Scientist: The target is the Transposase Helix-turn-helix domain-containing protein: MRSIPEQRIAEFQEQDYQLYFGISKLEFDRMLKALHEAYRQEHKRKTRFTKISMMDILILTLIYRYEYRTMESIAKEYEVSLDTIADNIHWVERTLLNADILQTSVTCVYKTN

The starting antibody Fv, numbered sequentially along each chain, is: VH: QVQLQESGPGLVKPSETLSLTCTVSGFSSGPNLSHWVRQAPGKGLEWLGVINTRGAASYNTPFTSRLTISVDTSKNQFSLKLSSVTAADTAVYYCARRDGNGNYHWGQGTLVTVSS VL: EIVLTQSPDFQSVTPKEKVTITCRASQSVFFSFHWYQQKPDQSPKLLIKHADELLSGIPSRFSGSGSGTDFTLTINSLEAEDAATYYCQQSLLMSLTFGQGTKLEIK

The two are predicted to dock like this:
Amino acid sequence: MRSIPEQRIAEFQEQDYQLYFGISKLEFDRMLKALHEAYRQEHKRKTRFTKISMMDILILTLIYRYEYRTMESIAKEYEVSLDTIADNIHWVERTLLNADILQTSVTCVYKTN
Amino acid sequence: QVQLQESGPGLVKPSETLSLTCTVSGFSSGPNLSHWVRQAPGKGLEWLGVINTRGAASYNTPFTSRLTISVDTSKNQFSLKLSSVTAADTAVYYCARRDGNGNYHWGQGTLVTVSS
Amino acid sequence: EIVLTQSPDFQSVTPKEKVTITCRASQSVFFSFHWYQQKPDQSPKLLIKHADELLSGIPSRFSGSGSGTDFTLTINSLEAEDAATYYCQQSLLMSLTFGQGTKLEIK
């Protein structure tokens, strides 16, 4: 059975990535690859052991950043504890920033208009 | 405290284009998702489509050939154009906007009648 | 596509009775599920979000329950002002989906 985050994007077309995440499908895949690489570098030769998949936490991070949802709201809707969501979102954001994928100049998701 | 107001002609002739604008006022953070929903007399609610502040849109399948949703962020407005209308398009049209907490805010609705 | 099916479509109810309205989703929507009330000539009014969170200003006689595919709206002691049409709505997928509505009338 697909996770809740995976169900959210299961039928996404290219325009849906732009509409809901502000990125292309290619950018999404590049982010996911970067997260896997960063995890391997930080935990040399270790299998990832977490309660939430790398794909799931990337999806939830993008929902947080692009839909301007509170972490509490996301935690309830997607059945993830608040502590888990906060720790993983922070790790993803830091990791993508350090890899020059998430630039501070591209912050429109969080800007007030 | 987000407020939405629909505006546009209340009467449209068959085969012409229905055009509505929703003006959003009040405080809202983030790339808010803006929706059009309609309700034919005596019928249920029908979602038409959604647009973000950057102009990316998605439409309910029956409307993909006739419906265009657009946004003008400088005026805090988003708009609907529905082409080739018939009497079946007579409805109250609502705009709705999702805020940063996931709550939906609705306009009061505007009746559009399609008649000769 | 997620389809929401409400039951019943229509119910004529005596004041002070308990009313139960159900909504079934064609696939799990978890807690991304909401209830609306709509009175004649008014826009829809959100009553309950996330299956069971009652909005401020909504009378405590309203309650919601369920998760996943099966959801229930309950009005414990119907008031005359509760005569309205009630809609369920899901927000898990990128489109909004509404149930077909349940009309409550006072006998």
């Amino acid at each position: 059975m697909r996770s809740i985050p995976e169900q959210r994007i299961a039928e996404f077309q290219e325009q849906d990535y732009q509409l809901y995440f502000g990125i292309s499908k290619l950018e999404f895949d590049r982010m996911l690859k970067a997260l896997h690489e960063a995890y391997r570098q930080e935990h040399k030769r270790k299998t990832r052991f977490t309660k939430i998949s790398m794909m799931d936490i990337l999806i939830l991070t993008l929902i947080y950043r692009y839909e301007y949802r509170t972490m509490e709201s996301i935690a309830k809707e997607y059945e993830v504890s608040l502590d888990t969501i906060a720790d993983n979102i922070h790790w993803v954001e830091r990791t993508l920033l350090n890899a020059d994928i998430l630039q501070t100049s591209v912050t429109c998701v969080y800007k007030t208009n | 405290q987000v407020q939405l107001q629909e505006s546009g002609p209340g009467l449209v002739k068959p085969s012409e284009t229905l055009s509505l604008t929703c003006t959003v006022s009040g405080f809202s953070s983030g790339p808010n998702l803006s929706h059009w929903v309609r309700q034919a007399p005596g019928k249920g609610l029908e979602w038409l489509g959604v647009i973000n502040t950057r102009g990316a849109a998605s439409y309910n399948t029956p409307f993909t050939s006739r419906l265009t949703i657009s946004v003008d962020t400088s005026k805090n407005q988003f708009s609907l154009k529905l082409s080739s209308v018939t009497a079946a398009d007579t409805a109250v049209y609502y705009c709705a906007r999702r805020d940063g907490n996931g709550n939906y805010h609705w306009g009061q609705g505007t009746l559009v009648t399609v008649s000769s | 596509e997620i389809v929401l099916t409400q039951s019943p479509d229509f119910q004529s109810v005596t004041p002070k009775e308990k009313v139960t309205i159900t909504c079934r989703a064609s696939q799990s929507v978890f807690f991304s599920f909401h209830w609306y009330q709509q009175k004649p000539d008014q826009s829809p009014k959100l009553l309950i979000k996330h299956a069971d969170e009652l909005l401020s200003g909504i009378p405590s006689r309203f309650s919601g329950s369920g998760s996943g595919t099966d959801f229930t709206l309950t009005i414990n002691s119907l008031e005359a002002e509760d005569a309205a049409t009630y809609y369920c709505q899901q927000s898990l997928l990128m489109s909004l989906t509404f149930g077909q509505g349940t009309k409550l009338e006072i006998k």

Colleague: All structures and effects here are computed from models of the interface, not measured.

Scientist: What does VH N101V do?

Colleague: Computed binding goes down, so the starting design remains the incumbent. This CDR-H3 asparagine only brushes target T70 and S73. A branched, nonpolar valine may suit those hydroxyl-bearing neighbours less well, but the mutant cannot be placed reliably on the target, so its contacts are unknown.

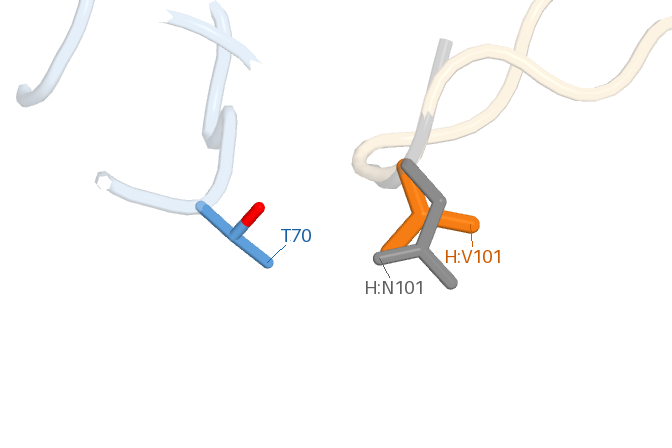
VH N101V is overlaid on the earlier design's pose near target T70, with the old side chain gray, the new one orange and the target blue. Throughout, dashed lines are the polar contacts of just the one model drawn; the text counts only contacts that most of the models share.

Scientist: And VH N52I, in CDR-H2?

Colleague: That is predicted to destabilize the complex severely, and it is dropped. The asparagine rests against target L19 and hydrogen-bonds to its backbone. Isoleucine's side chain cannot make that bond, which is a plausible cause, although the mutant has no trustworthy pose to confirm it.

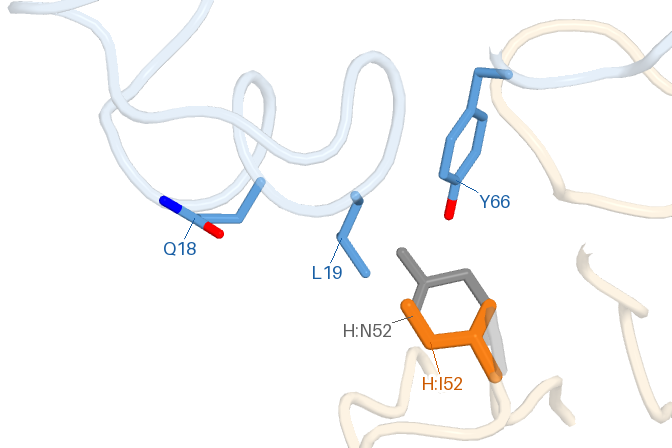
VH N52I is shown with target Q18, L19 and Y66.

Scientist: What about VL S91D, in CDR-L3?

Colleague: The predicted effect is strongly negative, so serine stays. It lies just within reach of target E77, and an aspartate would probably put one negative charge beside another. Repulsion is only an inference, since the mutant's placement is uncertain.

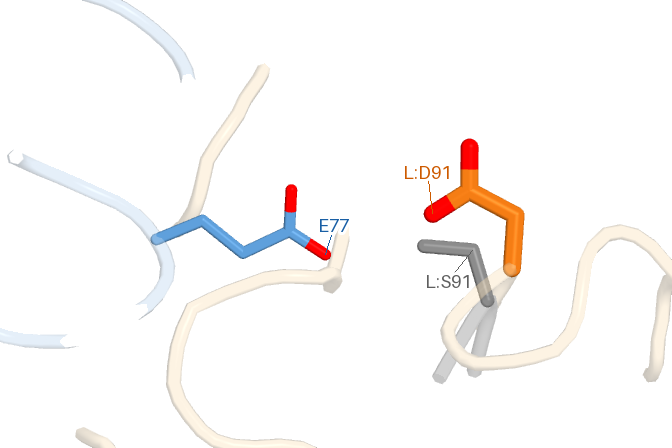
VL S91D appears beside target E77.

Scientist: How does VH P31N fare?

Colleague: Predicted binding is improved, and this mutant becomes the incumbent. The CDR-H1 proline lies against target Y66 and Y68, while asparagine keeps only the Y68 contact. Elsewhere, VL H50 gains contact with target E77. Freeing the backbone from proline's ring may let the loop settle better, but the contacts alone do not explain the gain.

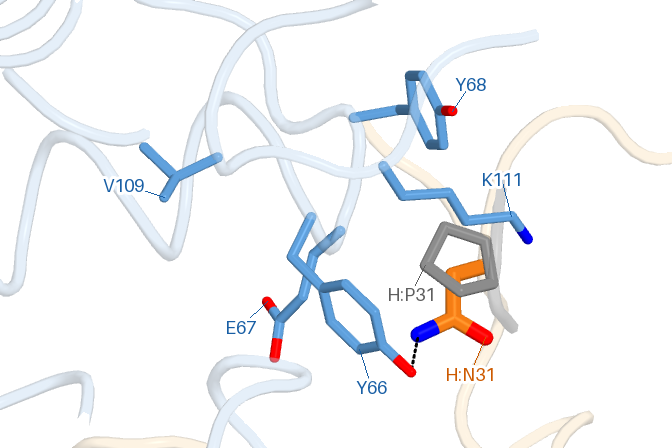
VH P31N is shown with target Y66, E67, Y68, V109 and K111.

Scientist: On that background, what happens with VL F30Y?

Colleague: It is predicted to be harmful and is not kept. In CDR-L1, phenylalanine lies along target S3 and I4, whereas tyrosine meets I4 and P5. The added hydroxyl may shift the ring to a less favorable position along the target's N-terminal loop.

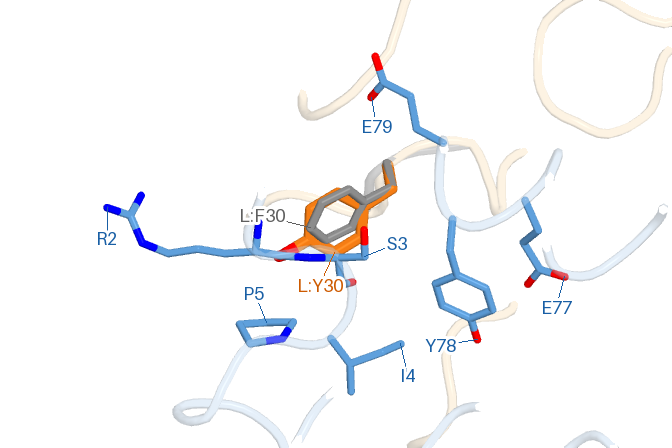
VL F30Y is drawn among target R2, S3, I4, P5, E77, Y78 and E79.

Scientist: What comes of VL L92Q?

Colleague: Computed binding falls sharply, and the incumbent stands. This CDR-L3 leucine presses against target Y78, a helix residue whose aromatic ring suits a hydrocarbon partner. Polar glutamine probably serves that surface poorly, though there is no dependable model of where this mutant sits.

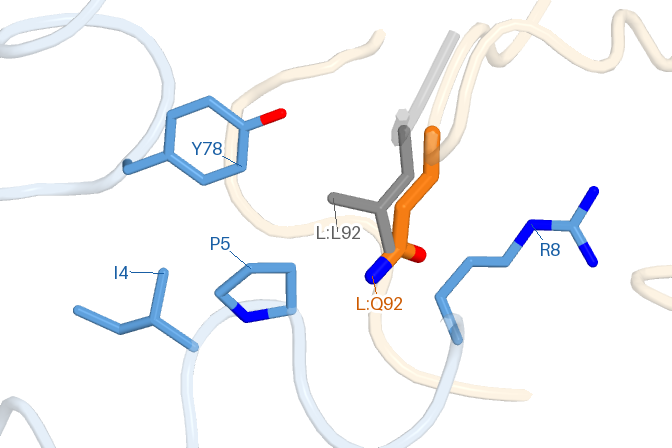
VL L92Q is overlaid on the earlier design's pose with target I4, P5, R8 and Y78.

Scientist: And VL S95I, further along that loop?

Colleague: Predicted binding is essentially unchanged, so serine is retained. Its hydroxyl hydrogen-bonds to target R8, while isoleucine merely grazes target Y20. That bond apparently contributes little overall, perhaps because water can satisfy the arginine about as well.

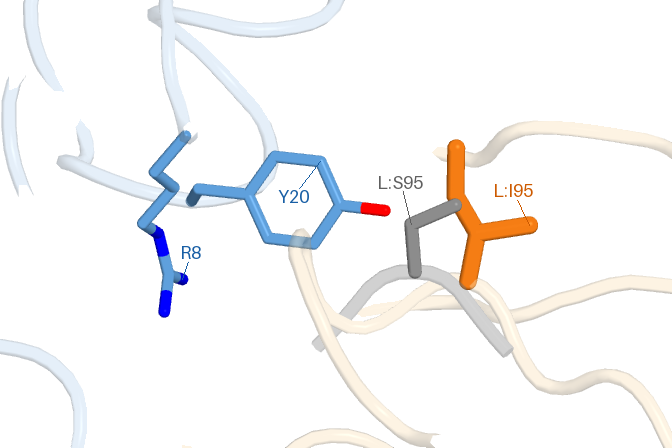
VL S95I is shown with target R8 and Y20.

Scientist: What is the result for VH A57S?

Colleague: The predicted effect is about neutral, and the replacement is not adopted. The CDR-H2 alanine makes only glancing contact with target Q15 and L19. With serine there, the residue's backbone hydrogen-bonds to target Q15, but a new bond in a model need not bring a net benefit.

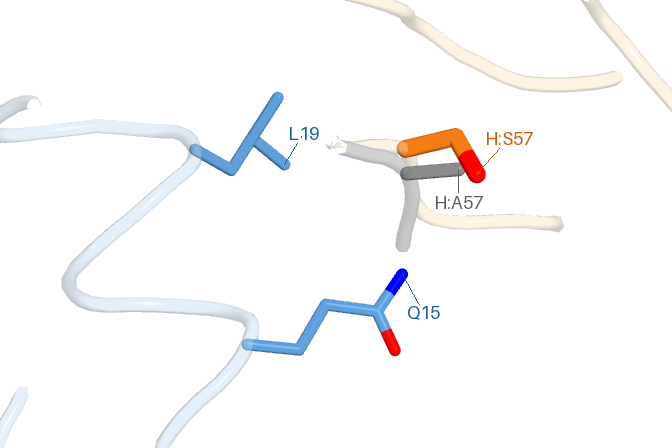
VH A57S appears with target Q15 and L19.

Scientist: How about VL M94G?

Colleague: Computed binding goes up, so it joins VH P31N in the incumbent. The CDR-L3 methionine leans on target Y20 and E67, whereas glycine hardly reaches Y20. Lost contact does not itself explain a gain. Possibly the long side chain crowds this spot, or glycine permits a better loop shape.

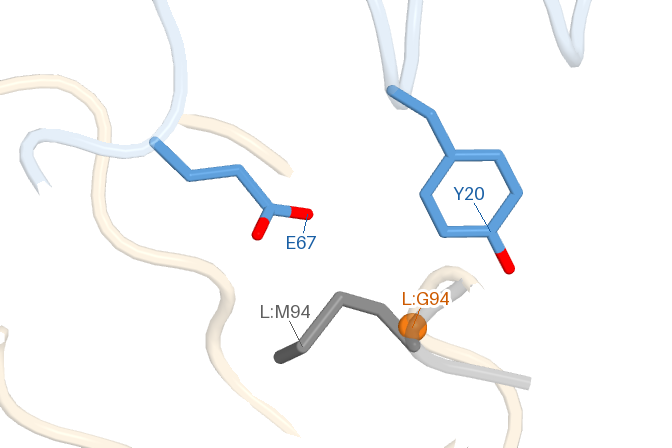
VL M94G is shown with target Y20 and E67.

Scientist: What does VL S95G do next door?

Colleague: It is predicted to be harmless but no help, and serine stays. The hydrogen bond to target R8 gives way to faint contact with R8 and Y20. Meanwhile VL I2 comes against target R8, and VH R98 loses a salt bridge with target E67. These shifts may offset each other, and as with isoleucine, the serine hydroxyl looks dispensable.

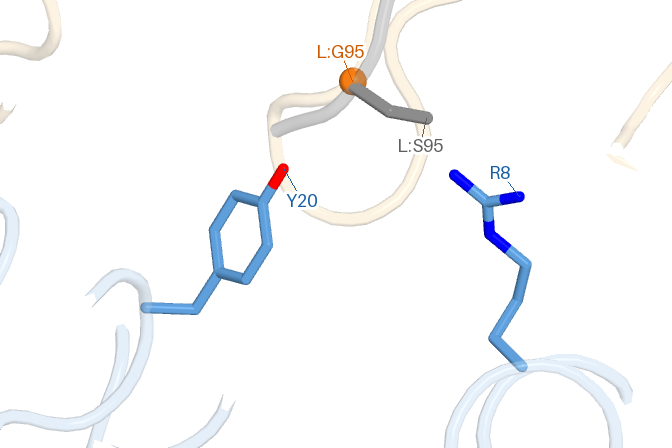
VL S95G is drawn with target R8 and Y20.

Scientist: And VH A56K, back in CDR-H2?

Colleague: Computed binding holds about level, leaving the incumbent as it is. Both residues sit against target Q18 and L19, and lysine adds a hydrogen bond to Q18. The cost of ordering a long, flexible side chain may cancel what that bond offers.

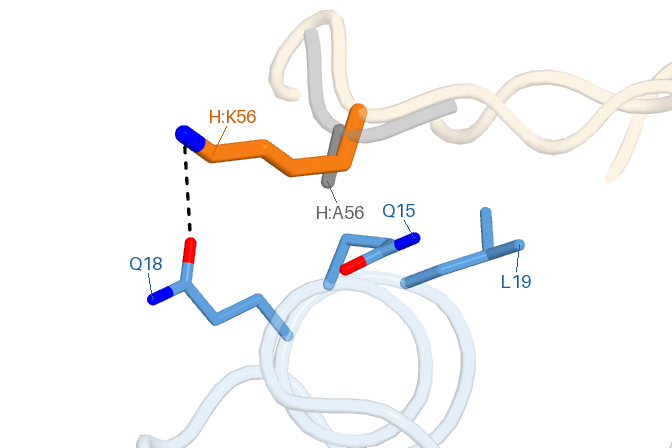
VH A56K is shown with target Q15, Q18 and L19.

Scientist: What happens with VL S32H?

Colleague: Predicted binding is greatly reduced, and the mutant is set aside. The CDR-L1 serine nestles against target E77 and hydrogen-bonds to it. Histidine keeps both interactions and also reaches target Y78, but VL L92 loses its contact with Y78, and VL S95 loses its bond to target R8. The larger ring seems to displace CDR-L3. Given the earlier replacements at those positions, the leucine contact is probably the more costly loss.

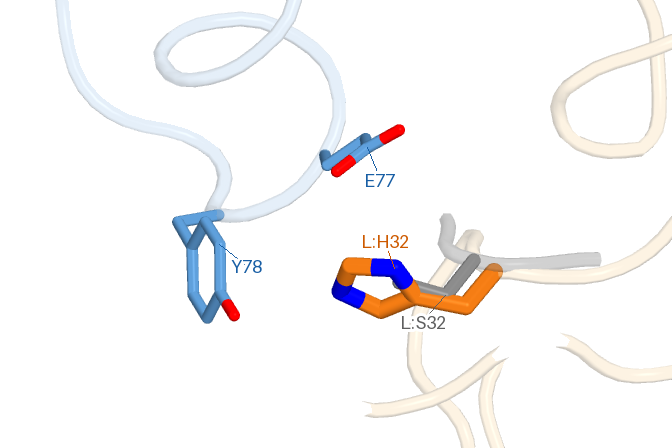
VL S32H appears with target E77 and Y78.

Scientist: How does VH S28Q compare with the incumbent?

Colleague: There is little change in predicted binding, and it is not carried forward. This CDR-H1 serine skims target N113, at the end of the chain, and glutamine finds no lasting partner. VH L33 picks up contact with target L19, without evident benefit. The replaced side chain seems peripheral in this background.

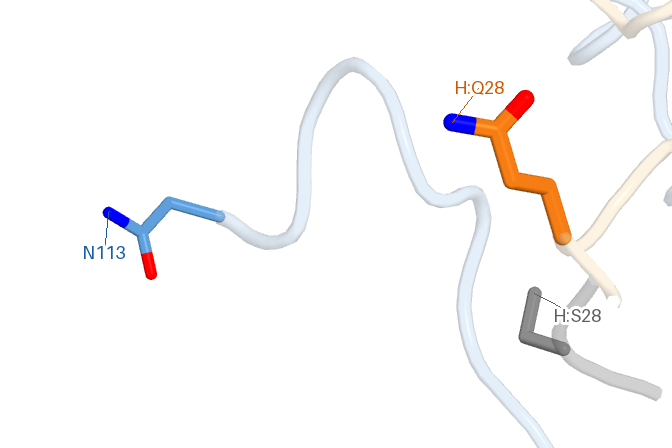
VH S28Q is shown with target N113.

Scientist: What about VH V50I?

Colleague: The complex is predicted to be about as stable as before, so valine remains. Either side chain rests on target L19. Both are branched and hydrophobic, and the extra carbon apparently fits without reaching anything new.

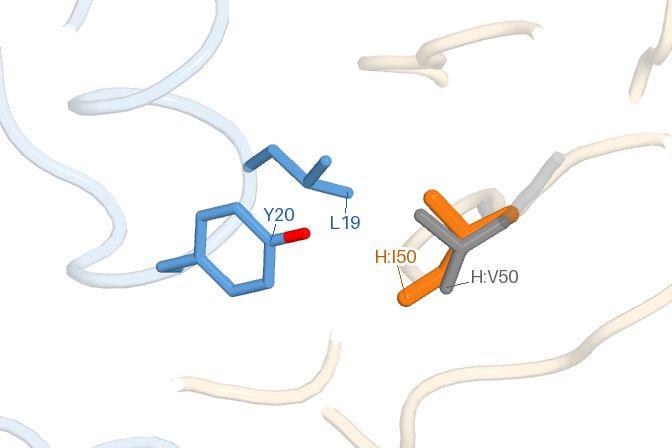
VH V50I is drawn with target L19 and Y20.

Scientist: And VH N52L?

Colleague: That is predicted to be very harmful, and asparagine is kept. In the incumbent it hydrogen-bonds to target Y66 and to the backbone of target Q18 and L19. Leucine preserves the close contact with L19 and Y66 but makes none of those bonds.

The losses also spread: VH L33 parts from target E67, VH V50 parts from target L19, and VH R54 loses its bond to the backbone of target G22. A new bond from the VL L93 backbone to target R8 does not make up for them. Together with the isoleucine result, this suggests that the site needs a polar amide and that hydrophobic bulk is no substitute.

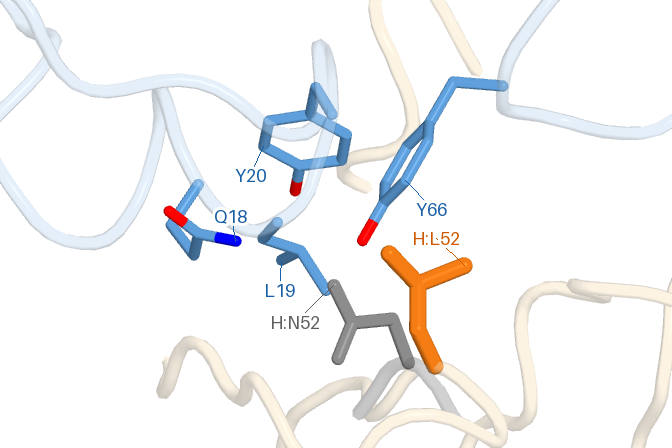
VH N52L is shown with target Q18, L19, Y20 and Y66.

Scientist: What does VH N32Y do?

Colleague: It is predicted to stabilize the complex, and it enters the incumbent. The CDR-H1 asparagine scarcely meets target E67 and Y68, whereas tyrosine lies against Y68. Around it, VH S28 also contacts target Y68, the VH N31 backbone hydrogen-bonds to the Y68 backbone, and the VH N101 backbone bonds to target S73.

In exchange, VH V50 leaves target L19, and VH N52 gives up its bond to the target Q18 backbone and its packing with target Y66. The broad aromatic side chain probably seats CDR-H1 on this target loop well enough to outweigh those losses.

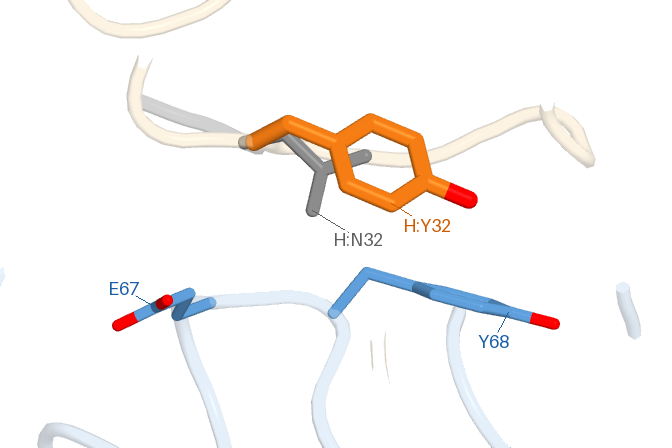
VH N32Y appears with target E67 and Y68.

Scientist: How does VH R98K fare, in CDR-H3?

Colleague: Computed binding drops steeply, so arginine stays. It forms a salt bridge with target E67 and lies against target R69 despite their like charges. Lysine remains near the positive R69 but has neither favorable interaction. VH S28 and VH N31 also lose their hold on target Y68, and the VH G100 backbone loses its bond to target T70, although VH N31 gains contact with target Y66. Arginine's flat guanidinium group, with its spread-out charge, likely fits here in a way that lysine's compact amine cannot.

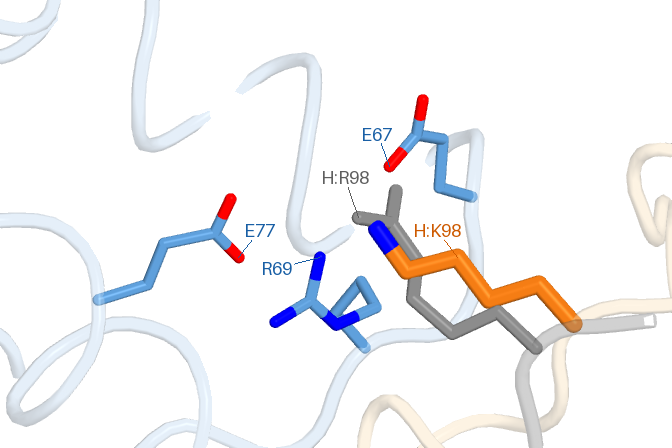
VH R98K is shown with target E67, R69 and E77.

Scientist: Which design ranks best overall?

Colleague: The one carrying VH P31N, VH N32Y and VL M94G. Its predicted binding is much improved over the start, and its interface is modelled with confidence. Its sequence is: VH: QVQLQESGPGLVKPSETLSLTCTVSGFSSGNYLSHWVRQAPGKGLEWLGVINTRGAASYNTPFTSRLTISVDTSKNQFSLKLSSVTAADTAVYYCARRDGNGNYHWGQGTLVTVSS VL: EIVLTQSPDFQSVTPKEKVTITCRASQSVFFSFHWYQQKPDQSPKLLIKHADELLSGIPSRFSGSGSGTDFTLTINSLEAEDAATYYCQQSLLGSLTFGQGTKLEIK

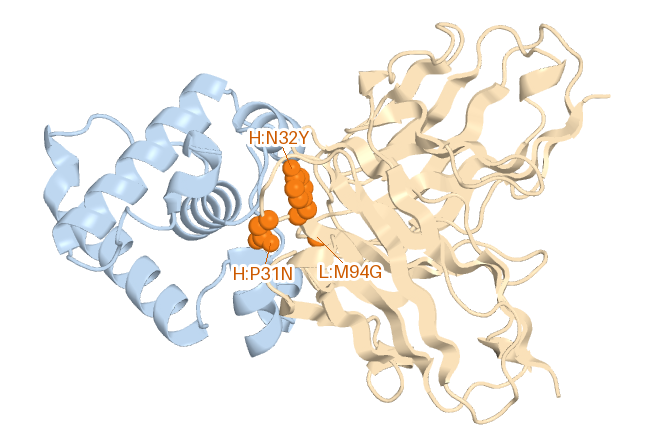
The whole final complex shows the target in pale blue and the binder in pale orange, with side chains that differ from the start as orange spheres.

Scientist: So what does this target want from a binder?

Colleague: On the target stretch from Y66 to T70, the predictions favor an aromatic residue at VH 32 against Y68, asparagine over proline at VH 31, and arginine at VH 98 to pair with E67. Backbone hydrogen bonds from VH N31 and VH G100 complete that patch. At target L19, they favor asparagine at VH 52, which can bond to the backbone.

Around target K76 to E79, they favor a small hydrogen-bonding residue at VL 32 for E77 and hydrophobic leucine at VL 92 for Y78. Phenylalanine at VL 30 spans this patch and the target's N-terminal loop, and glycine is preferred to methionine at VL 94. VL F31, VL L93 and the salt bridge from VL D52 to target K76 also belong to the modelled interface, though no mutant tests them.

The predictions argue against aliphatic replacements at VH 52, valine at VH 101, a negative charge at VL 91, bulk at VL 32 and a polar residue at VL 92. Even the conservative VH R98K and VL F30Y reduce computed binding. The replacements at VH 28, 50, 56 and 57 and at VL 95 make little difference, so added or lost contacts there appear to matter less than preserving the fit at the main patches.